Fitting a nanobody to the helices and loops of YigI

How can one binder satisfy both greasy side chains set in helices and loops that expose charges and bare backbone? The former call for a matching nonpolar shape, while the latter need hydrogen-bond partners placed well enough to replace water. This site on YigI, a bacterial medium/long-chain acyl-CoA thioesterase, poses both problems to a nanobody. All structures and changes in binding described here are computed, not measured.

Target sequence: MSHFLEKGREVLNSQPFSCLLGTELTGLSEGTAELSLPIREELKQSYGFVHGGVVSYLADNCLTFAAATVLGHCVTSEYKINYLMPSVGEKLVAKSTVLSFALRQAVCECKVYAIKNGEHSLVAAAQGTIVKVETDSVMKN

Starting nanobody sequence: QLQLVESGGGLVQAGGSMRLSCAASRNIINFIVGWHRQAPGKQRELVAKIEIFIPDYADSVKGRFTISRDNTKNTVYLQMNSLKVEDTAVYYCAAYEVSLQQTYWGQGTQVTVSS

Predicted complex (target, then binder):
């Protein structure tokens, strides 16, 4: 029986930056992930929108969580993000999927939504390459 | 610094089962954890590992051995079923710390399978 979500939450809780921001893992299955982040004043830039760096963090982490379900331990090699709308509302929700993967890498996409009064607005979209981390030869088959 | 302590080894008859435990001195959620074994006169070989969600096994133990972990106890397990005489070895717990690129080893526990 696979318990992706339970183990994923343990990983998320081990990330000091995610704990600082208040990120929650709300979905994790093979090839997909969902993160939720309540919007707080501390996350906002000078115009009152959620800072683009926070939106980017959420997309990046979500890409990596989806990839981890098919690669194991992995890190982002690169990704691109487009900021589509101001991030305003009660929370952000990022949803990621693995588009394609091989032994040592995956290409993933992520969409970030702002939730305001129950309505979802697409505020960012990202795509990136996630790569499996190097391991000691003794941990290889 | 990480300390790993294996337990649960001993003598078992062929066809039997045994569960090994490896207690870690701190949280190892972000480690790649695994079990190796070394039979007399042989090189140490990887038996099983787990990378967060993904277990992987040597061909010789697939379907018979299961690796698992309990993060609340900082413990990794190896469930060994349908044991064969050729499974006789010293079993070592290993953990690879991804951030430091460093491998830690336990001192090993003897498993002896008698016919």
């Amino acid at each position: 029986m696979s318990h992706f979500l339970e183990k994923g939450r343990e990983v998320l809780n081990s990330q000091p930056f995610s704990c600082l921001l208040g990120t929650e893992l709300t979905g994790l299955s093979e090839g997909t992930a969902e993160l939720s982040l309540p919007i707080r004043e501390e996350l906002k830039q000078s115009y009152g929108f959620v800072h683009g760096g926070v939106v980017s963090y959420l997309a990046d982490n979500c890409l990596t969580f989806a990839a981890a379900t098919v690669l194991g331990h992995c890190v982002t090699s690169e990704y691109k993000i487009n900021y589509l709308m101001p991030s305003v509302g009660e929370k952000l929700v990022a949803k990621s999927t693995v588009l394609s993967f091989a032994l040592r890498q995956a290409v993933c996409e992520c969409k970030v939504y702002a939730i305001k009064n129950g309505e979802h607005s697409l505020v960012a979209a990202a795509q990136g390459t996630i790569v499996k981390v190097e391991t000691d030869s003794v941990m290889k088959n | 610094q990480l300390q790993l302590v294996e337990s649960g080894g001993g003598l078992v008859q062929a066809g039997g089962s045994m569960r090994l435990s490896c207690a870690a001195s701190r949280n190892i959620i972000n480690f790649i954890v695994g079990w190796h074994r070394q039979a007399p006169g042989k090189q140490r070989e990887l038996v099983a590992k787990i990378e967060i969600f993904i277990p992987d096994y040597a061909d010789s133990v697939k379907g018979r051995f299961t690796i698992s972990r309990d993060n609340t106890k900082n413990t990794v397990y190896l469930q060994m079923n349908s044991l064969k005489v050729e499974d006789t070895a010293v079993y070592y717990c290993a953990a690879y710390e991804v951030s430091l690129q460093q491998t830690y080893w336990g001192q090993g526990t003897q498993v002896t399978v008698s016919s």

Residues are numbered sequentially along each chain, not by an antibody scheme. At the start, the binder's CDR1 loop meets target E10, V11, S14 and H73. CDR2 reaches the helices around target F4 and T69 and the loop at H73, while CDR3 and the framework lie along the target's tail, V133 to N141. Each step mutates the current lead, the best design so far, and is judged against it.

Step 1 combines I to Y at position 32, in CDR1, with K to G at position 49, in CDR2. Put simply, the pair is predicted to make this binder stick less tightly. Y32 keeps isoleucine's contacts with target H73 and T135 but loses M139, and G49 gives up lysine's packing and backbone hydrogen bond to that methionine. Binder H36, A94 and Y96 now touch M139, apparently without compensating. Neither mutation can be blamed alone, and both are dropped.

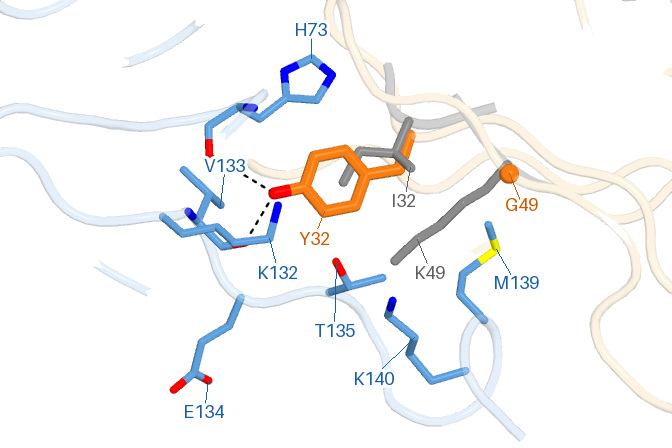
I32Y and K49G near target H73, T135 and M139, with old side chains gray, new ones orange and target residues blue. Dashes in these pictures mark polar contacts in a single prediction; the text counts only contacts that most of the models share.

Step 2 changes I to P at position 52, in CDR2. Versus the current lead, this variant is probably the weaker binder. Proline still rests on target H73 and adds V11, and its neighbors gain contacts too, so the contacts do not explain the loss. Its ring may constrain the loop unfavorably.

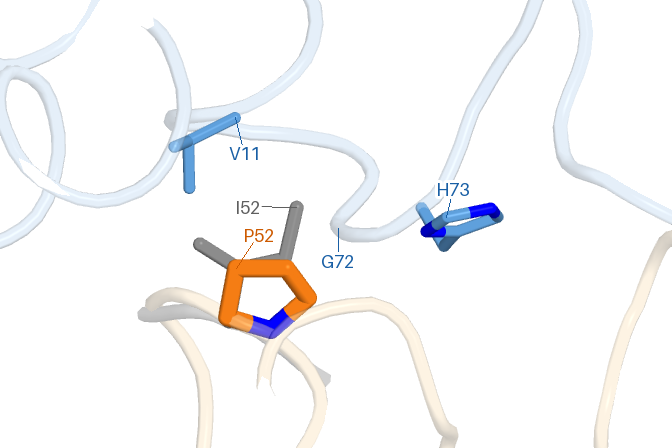
I52P beside target V11, G72 and H73.

Step 3 changes E to D at position 51, in CDR2. Due to this mutation, the modelled interaction is reinforced. Aspartate keeps glutamate's salt bridge to target K132 and its packing on H73, while adding contact with G72 and hydrogen bonds to the backbone and side chain of H73. Being one carbon shorter, it seems to hold the same charge where the target loop can use it better. D51 joins the current lead.

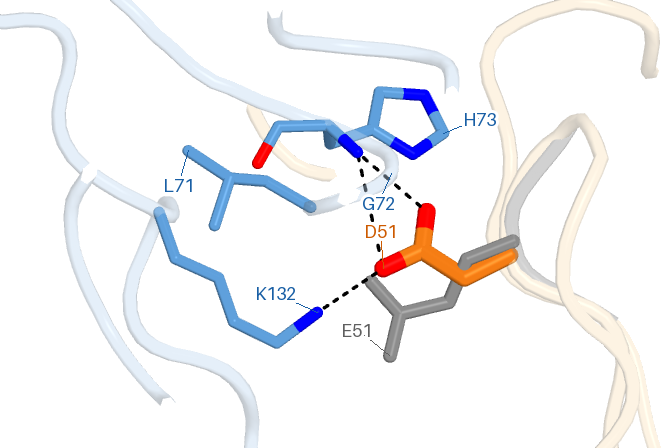
E51D among target L71, G72, H73 and K132.

Step 4 changes F to I at position 53, in CDR2. The prediction is that this makes the binder stick far less tightly. Phenylalanine nestles among target F4, K7, G8, L28, A68 and T69, whereas the isoleucine variant cannot be placed reliably on the target. Its contacts are therefore unknown, though a shorter, branched side chain plausibly cannot fill the ring's space.

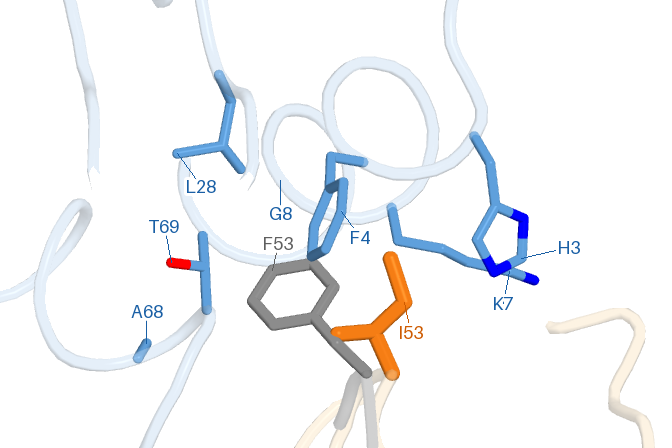
F53I with target F4, K7, G8, L28, A68 and T69.

Step 5 changes F to V at position 53. Against the current lead, this variant is expected to be much the weaker binder. Valine reaches target F4 and K7 but loses G8, L28, A68 and T69. Being nonpolar is apparently not enough here, since the side chain also has to span the space between helices.

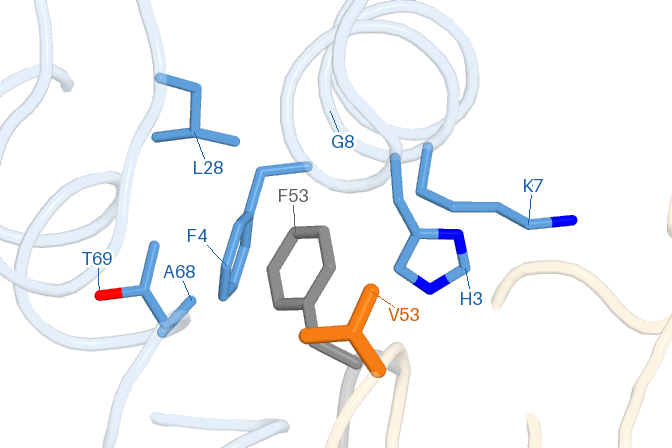
F53V with target F4, K7, G8, L28, A68 and T69.

Step 6 pairs D to Y at position 51 with F to I at position 53. With these mutations, the predicted interaction is severely undermined, and no trustworthy arrangement of the complex emerges. Tyrosine removes the charge that pairs with target K132, but I53 is already very damaging alone, so the cost of Y51 cannot be read from this result.

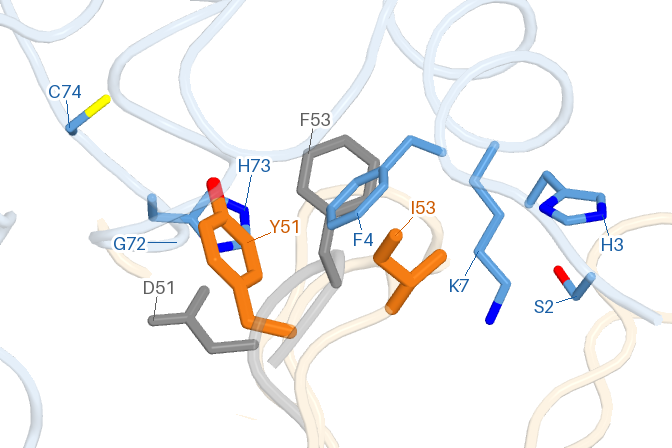
D51Y and F53I, overlaid on the earlier design's pose, near target F4, K7, G72 and H73.

Step 7 changes Y to F at position 57, in CDR2. In short, the binder is predicted to stick about as well as before. Tyrosine only grazes target N141, while F57 forms a hydrogen bond to it through the backbone. The hydroxyl seems dispensable at this edge of the interface, but with no clear gain the current lead keeps Y57.

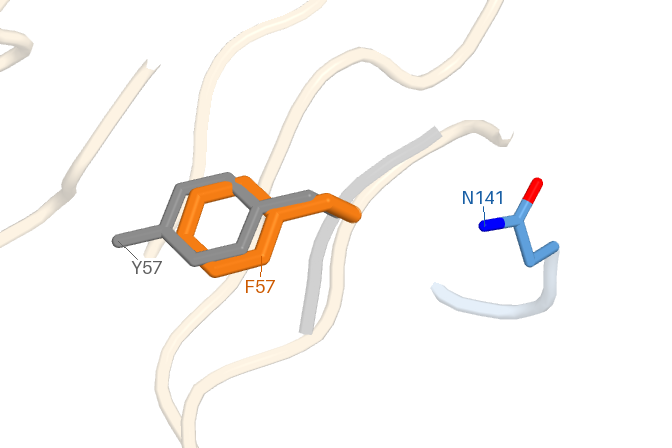
Y57F beside target N141.

Step 8 changes K to Y at position 49. Compared with the current lead, this variant is computed to be the weaker binder. Lysine lies against target M139 and bonds to its backbone, while tyrosine bonds to D136 instead. Binder L46 also loses target M139, and binder V98 loses V133. The new bond apparently does not repay the looser hold on the tail.

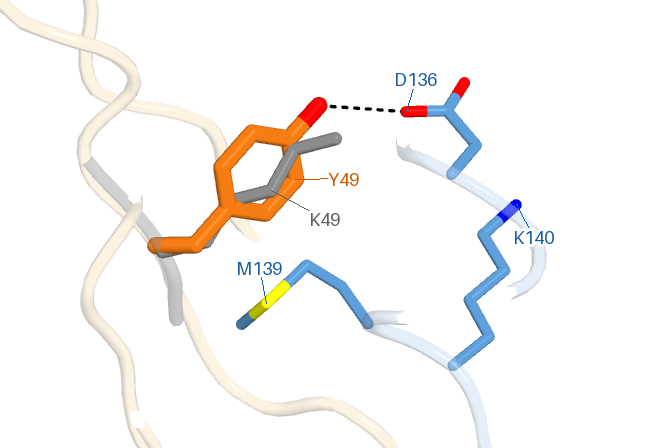
K49Y near target D136, M139 and K140.

Step 9 changes F to L at position 53. Owing to this swap, the modelled interaction is undermined. Leucine retains target F4, K7 and T69 but not G8, L28 or A68. The penalty is milder than for valine or isoleucine, perhaps because leucine branches farther from the backbone and better imitates the ring's shape.

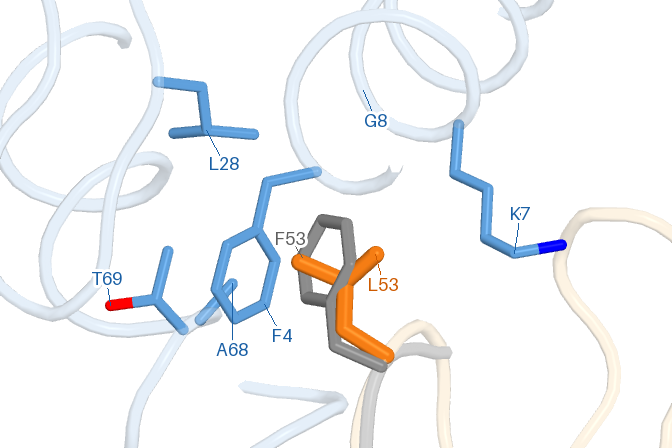
F53L with target F4, K7, G8, L28, A68 and T69.

Step 10 changes I to W at position 54, in CDR2. Put simply, this is expected to make the binder stick less tightly. Isoleucine sits against target V70 and L71, which tryptophan leaves to touch F4 and bond to the backbone of T69. The salt bridge from binder D51 to target K132 also disappears, suggesting that the bulky ring displaces the loop.

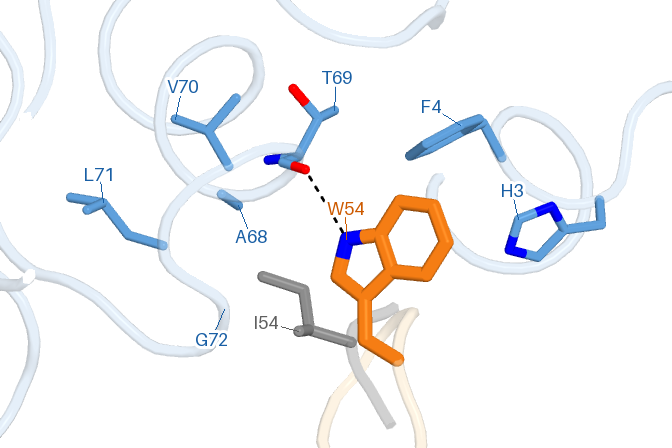
I54W near target F4, T69, V70 and L71.

Step 11 combines F to L at position 53 with V to I at position 98, in CDR3. Versus the current lead, this variant is predicted to be a far weaker binder. L53 touches target H3, F4 and K7, without the ring's reach to L28, A68 and T69. I98 meets target H73 and V133, just as valine does. The pair fares worse than L53 alone, though the contacts at position 98 do not show why.

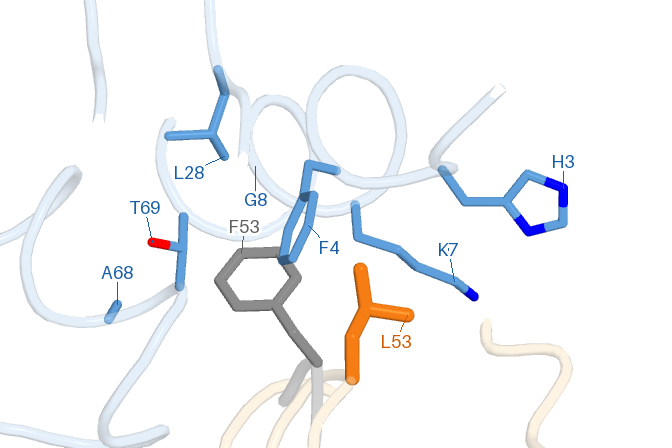
F53L with target H3, F4, K7, L28, A68 and T69.

Step 12 changes I to G at position 52. After this mutation, the computed strength of the interaction is essentially undisturbed. Glycine trades isoleucine's packing on target G72 and H73 for a backbone hydrogen bond to H73. Elsewhere, binder Y96 gains a bond to the backbone of target E134, while binder N30 and D51 lose hydrogen bonds. Gains and losses seem to cancel, and the mutation is not kept.

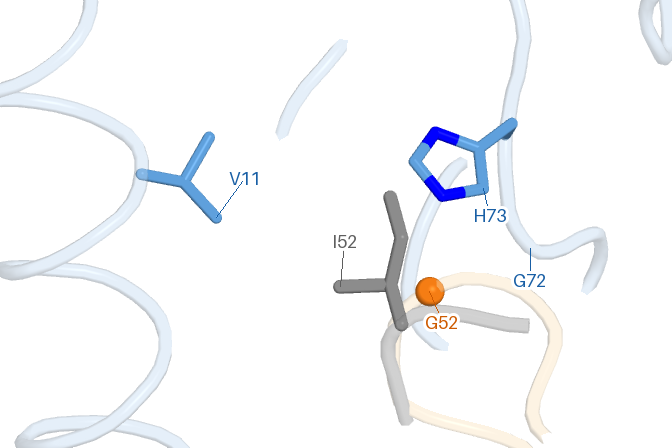
I52G beside target V11, G72 and H73.

Step 13 changes I to A at position 52. This is predicted to make the binder stick more tightly. Alanine keeps the packing on target G72 and H73 and adds the backbone bond to H73. Binder F53 gains target V11, and binder R69 and Y96 gain bonds to target K7 and E134, although binder N30 and D51 lose some contact with H73. A methyl group may let the loop settle as glycine does while still offering a surface to pack. A52 is carried forward with D51.

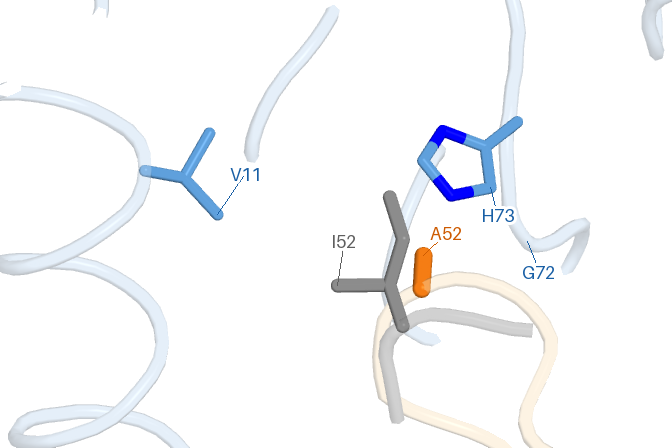
I52A beside target V11, G72 and H73.

Step 14 changes I to F at position 32. Due to this mutation, the predicted interaction is badly undermined. Isoleucine fits against target H73 and M139, but the variant yields no dependable structure of the complex. A rigid aromatic ring may simply be too large for this spot.

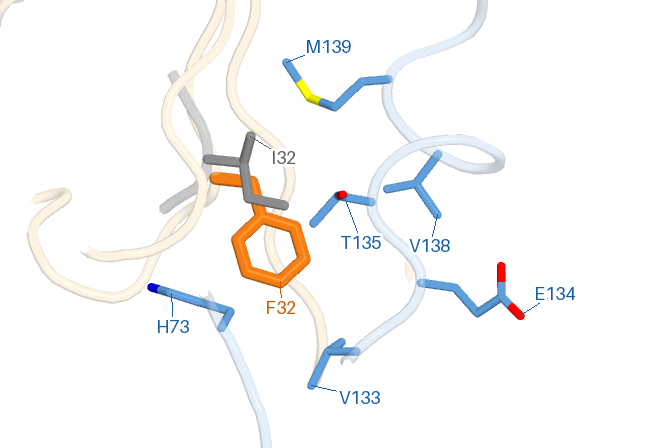
I32F near target H73, T135 and M139.

Step 15 changes I to F at position 29, in CDR1. Next to the current lead, this variant is expected to bind far more weakly. Phenylalanine keeps isoleucine's contacts with target E10 and V11 and adds S14, which leaves the loss unexplained. Touching more of the target need not mean fitting it better.

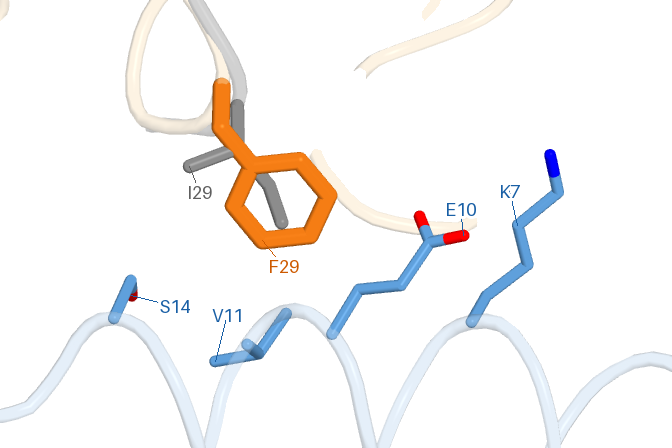
I29F along target K7, E10, V11 and S14.

Step 16 changes I to V at position 54. In the model, this makes the binder stick far less tightly. Isoleucine presses against target T69, V70 and L71, whereas valine only brushes that stretch and no longer reaches L71. Together with the tryptophan result, this suggests a nonpolar patch with little tolerance for a change in size.

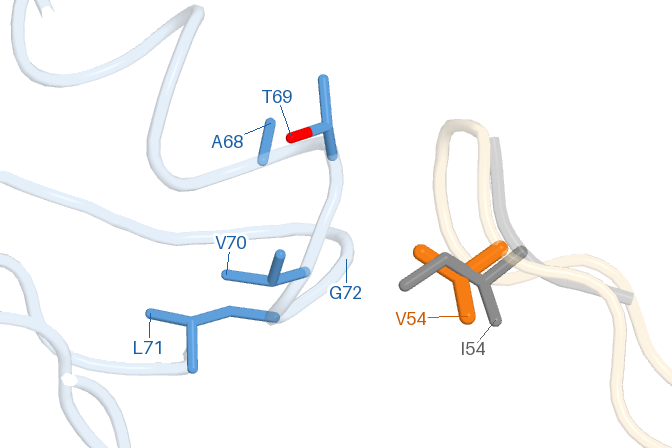
I54V near target A68, T69, V70, L71 and G72.

Step 17 pairs D to S at position 56, in CDR2, with V to I at position 98. With both in place, the computed interaction is reinforced. Serine loses aspartate's hydrogen bond to target N141 and scarcely meets it, while I98 keeps valine's partners, target H73 and V133. These contacts do not explain the gain. Shedding a charge or adding nonpolar bulk could help, but neither mutation is tested alone. Both enter the current lead.

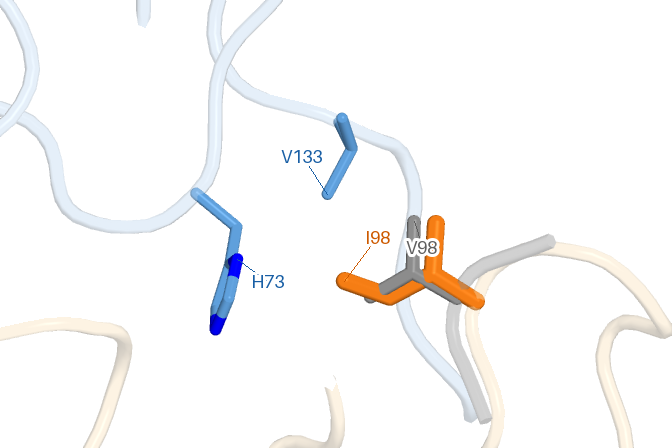
V98I beside target H73 and V133.

Step 18 changes K to H at position 49. Versus the current lead, this variant is predicted to be much the weaker binder. Histidine preserves the hydrogen bond to the backbone of target M139 and adds packing there, so the contacts give no reason for the drop. Lysine's positive charge or flexible reach may matter, since every replacement tried lacks them.

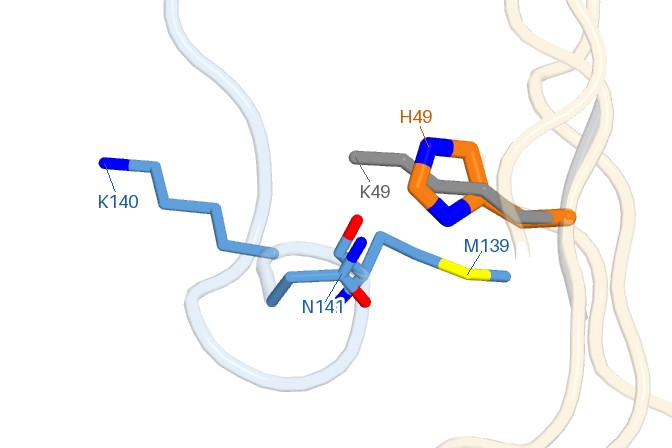
K49H near target M139, K140 and N141.

The best design overall comes from step 17 and carries E to D at position 51, I to A at position 52, D to S at position 56 and V to I at position 98. It is predicted to bind far better than the starting nanobody, and its interface is modelled with confidence.

Final nanobody sequence: QLQLVESGGGLVQAGGSMRLSCAASRNIINFIVGWHRQAPGKQRELVAKIDAFIPSYADSVKGRFTISRDNTKNTVYLQMNSLKVEDTAVYYCAAYEISLQQTYWGQGTQVTVSS

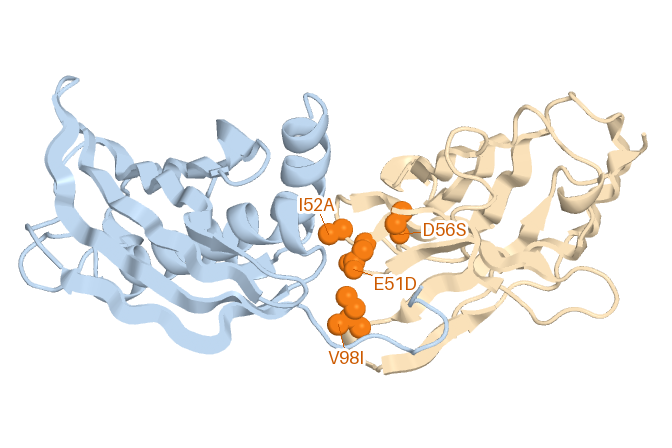
The final complex, with the target pale blue, the binder pale orange and the side chains of binder D51, A52, S56 and I98 as orange spheres.

For this target, the predictions favor a closely fitted CDR2. That means a short acid at position 51 for target K132 and the H73 backbone, a small alanine at 52 against G72 and H73, a phenylalanine ring at 53 between the helices, and isoleucine at 54 on T69, V70 and L71. Around this core, they favor isoleucines at binder positions 29 and 32, lysine at 49 for the backbone of target M139, and S56 with I98 as a pair. Binder H36, L46, Y96, T103 and W105 line the target's tail, though no step tests them.

The predictions argue against aliphatic replacements at position 53, a smaller or much larger residue at 54, proline at 52, and aromatic rings at 29, 32 or 49. On the whole, they reward small adjustments that keep the nonpolar core filled and bring hydrogen-bond partners up to the target's exposed backbone.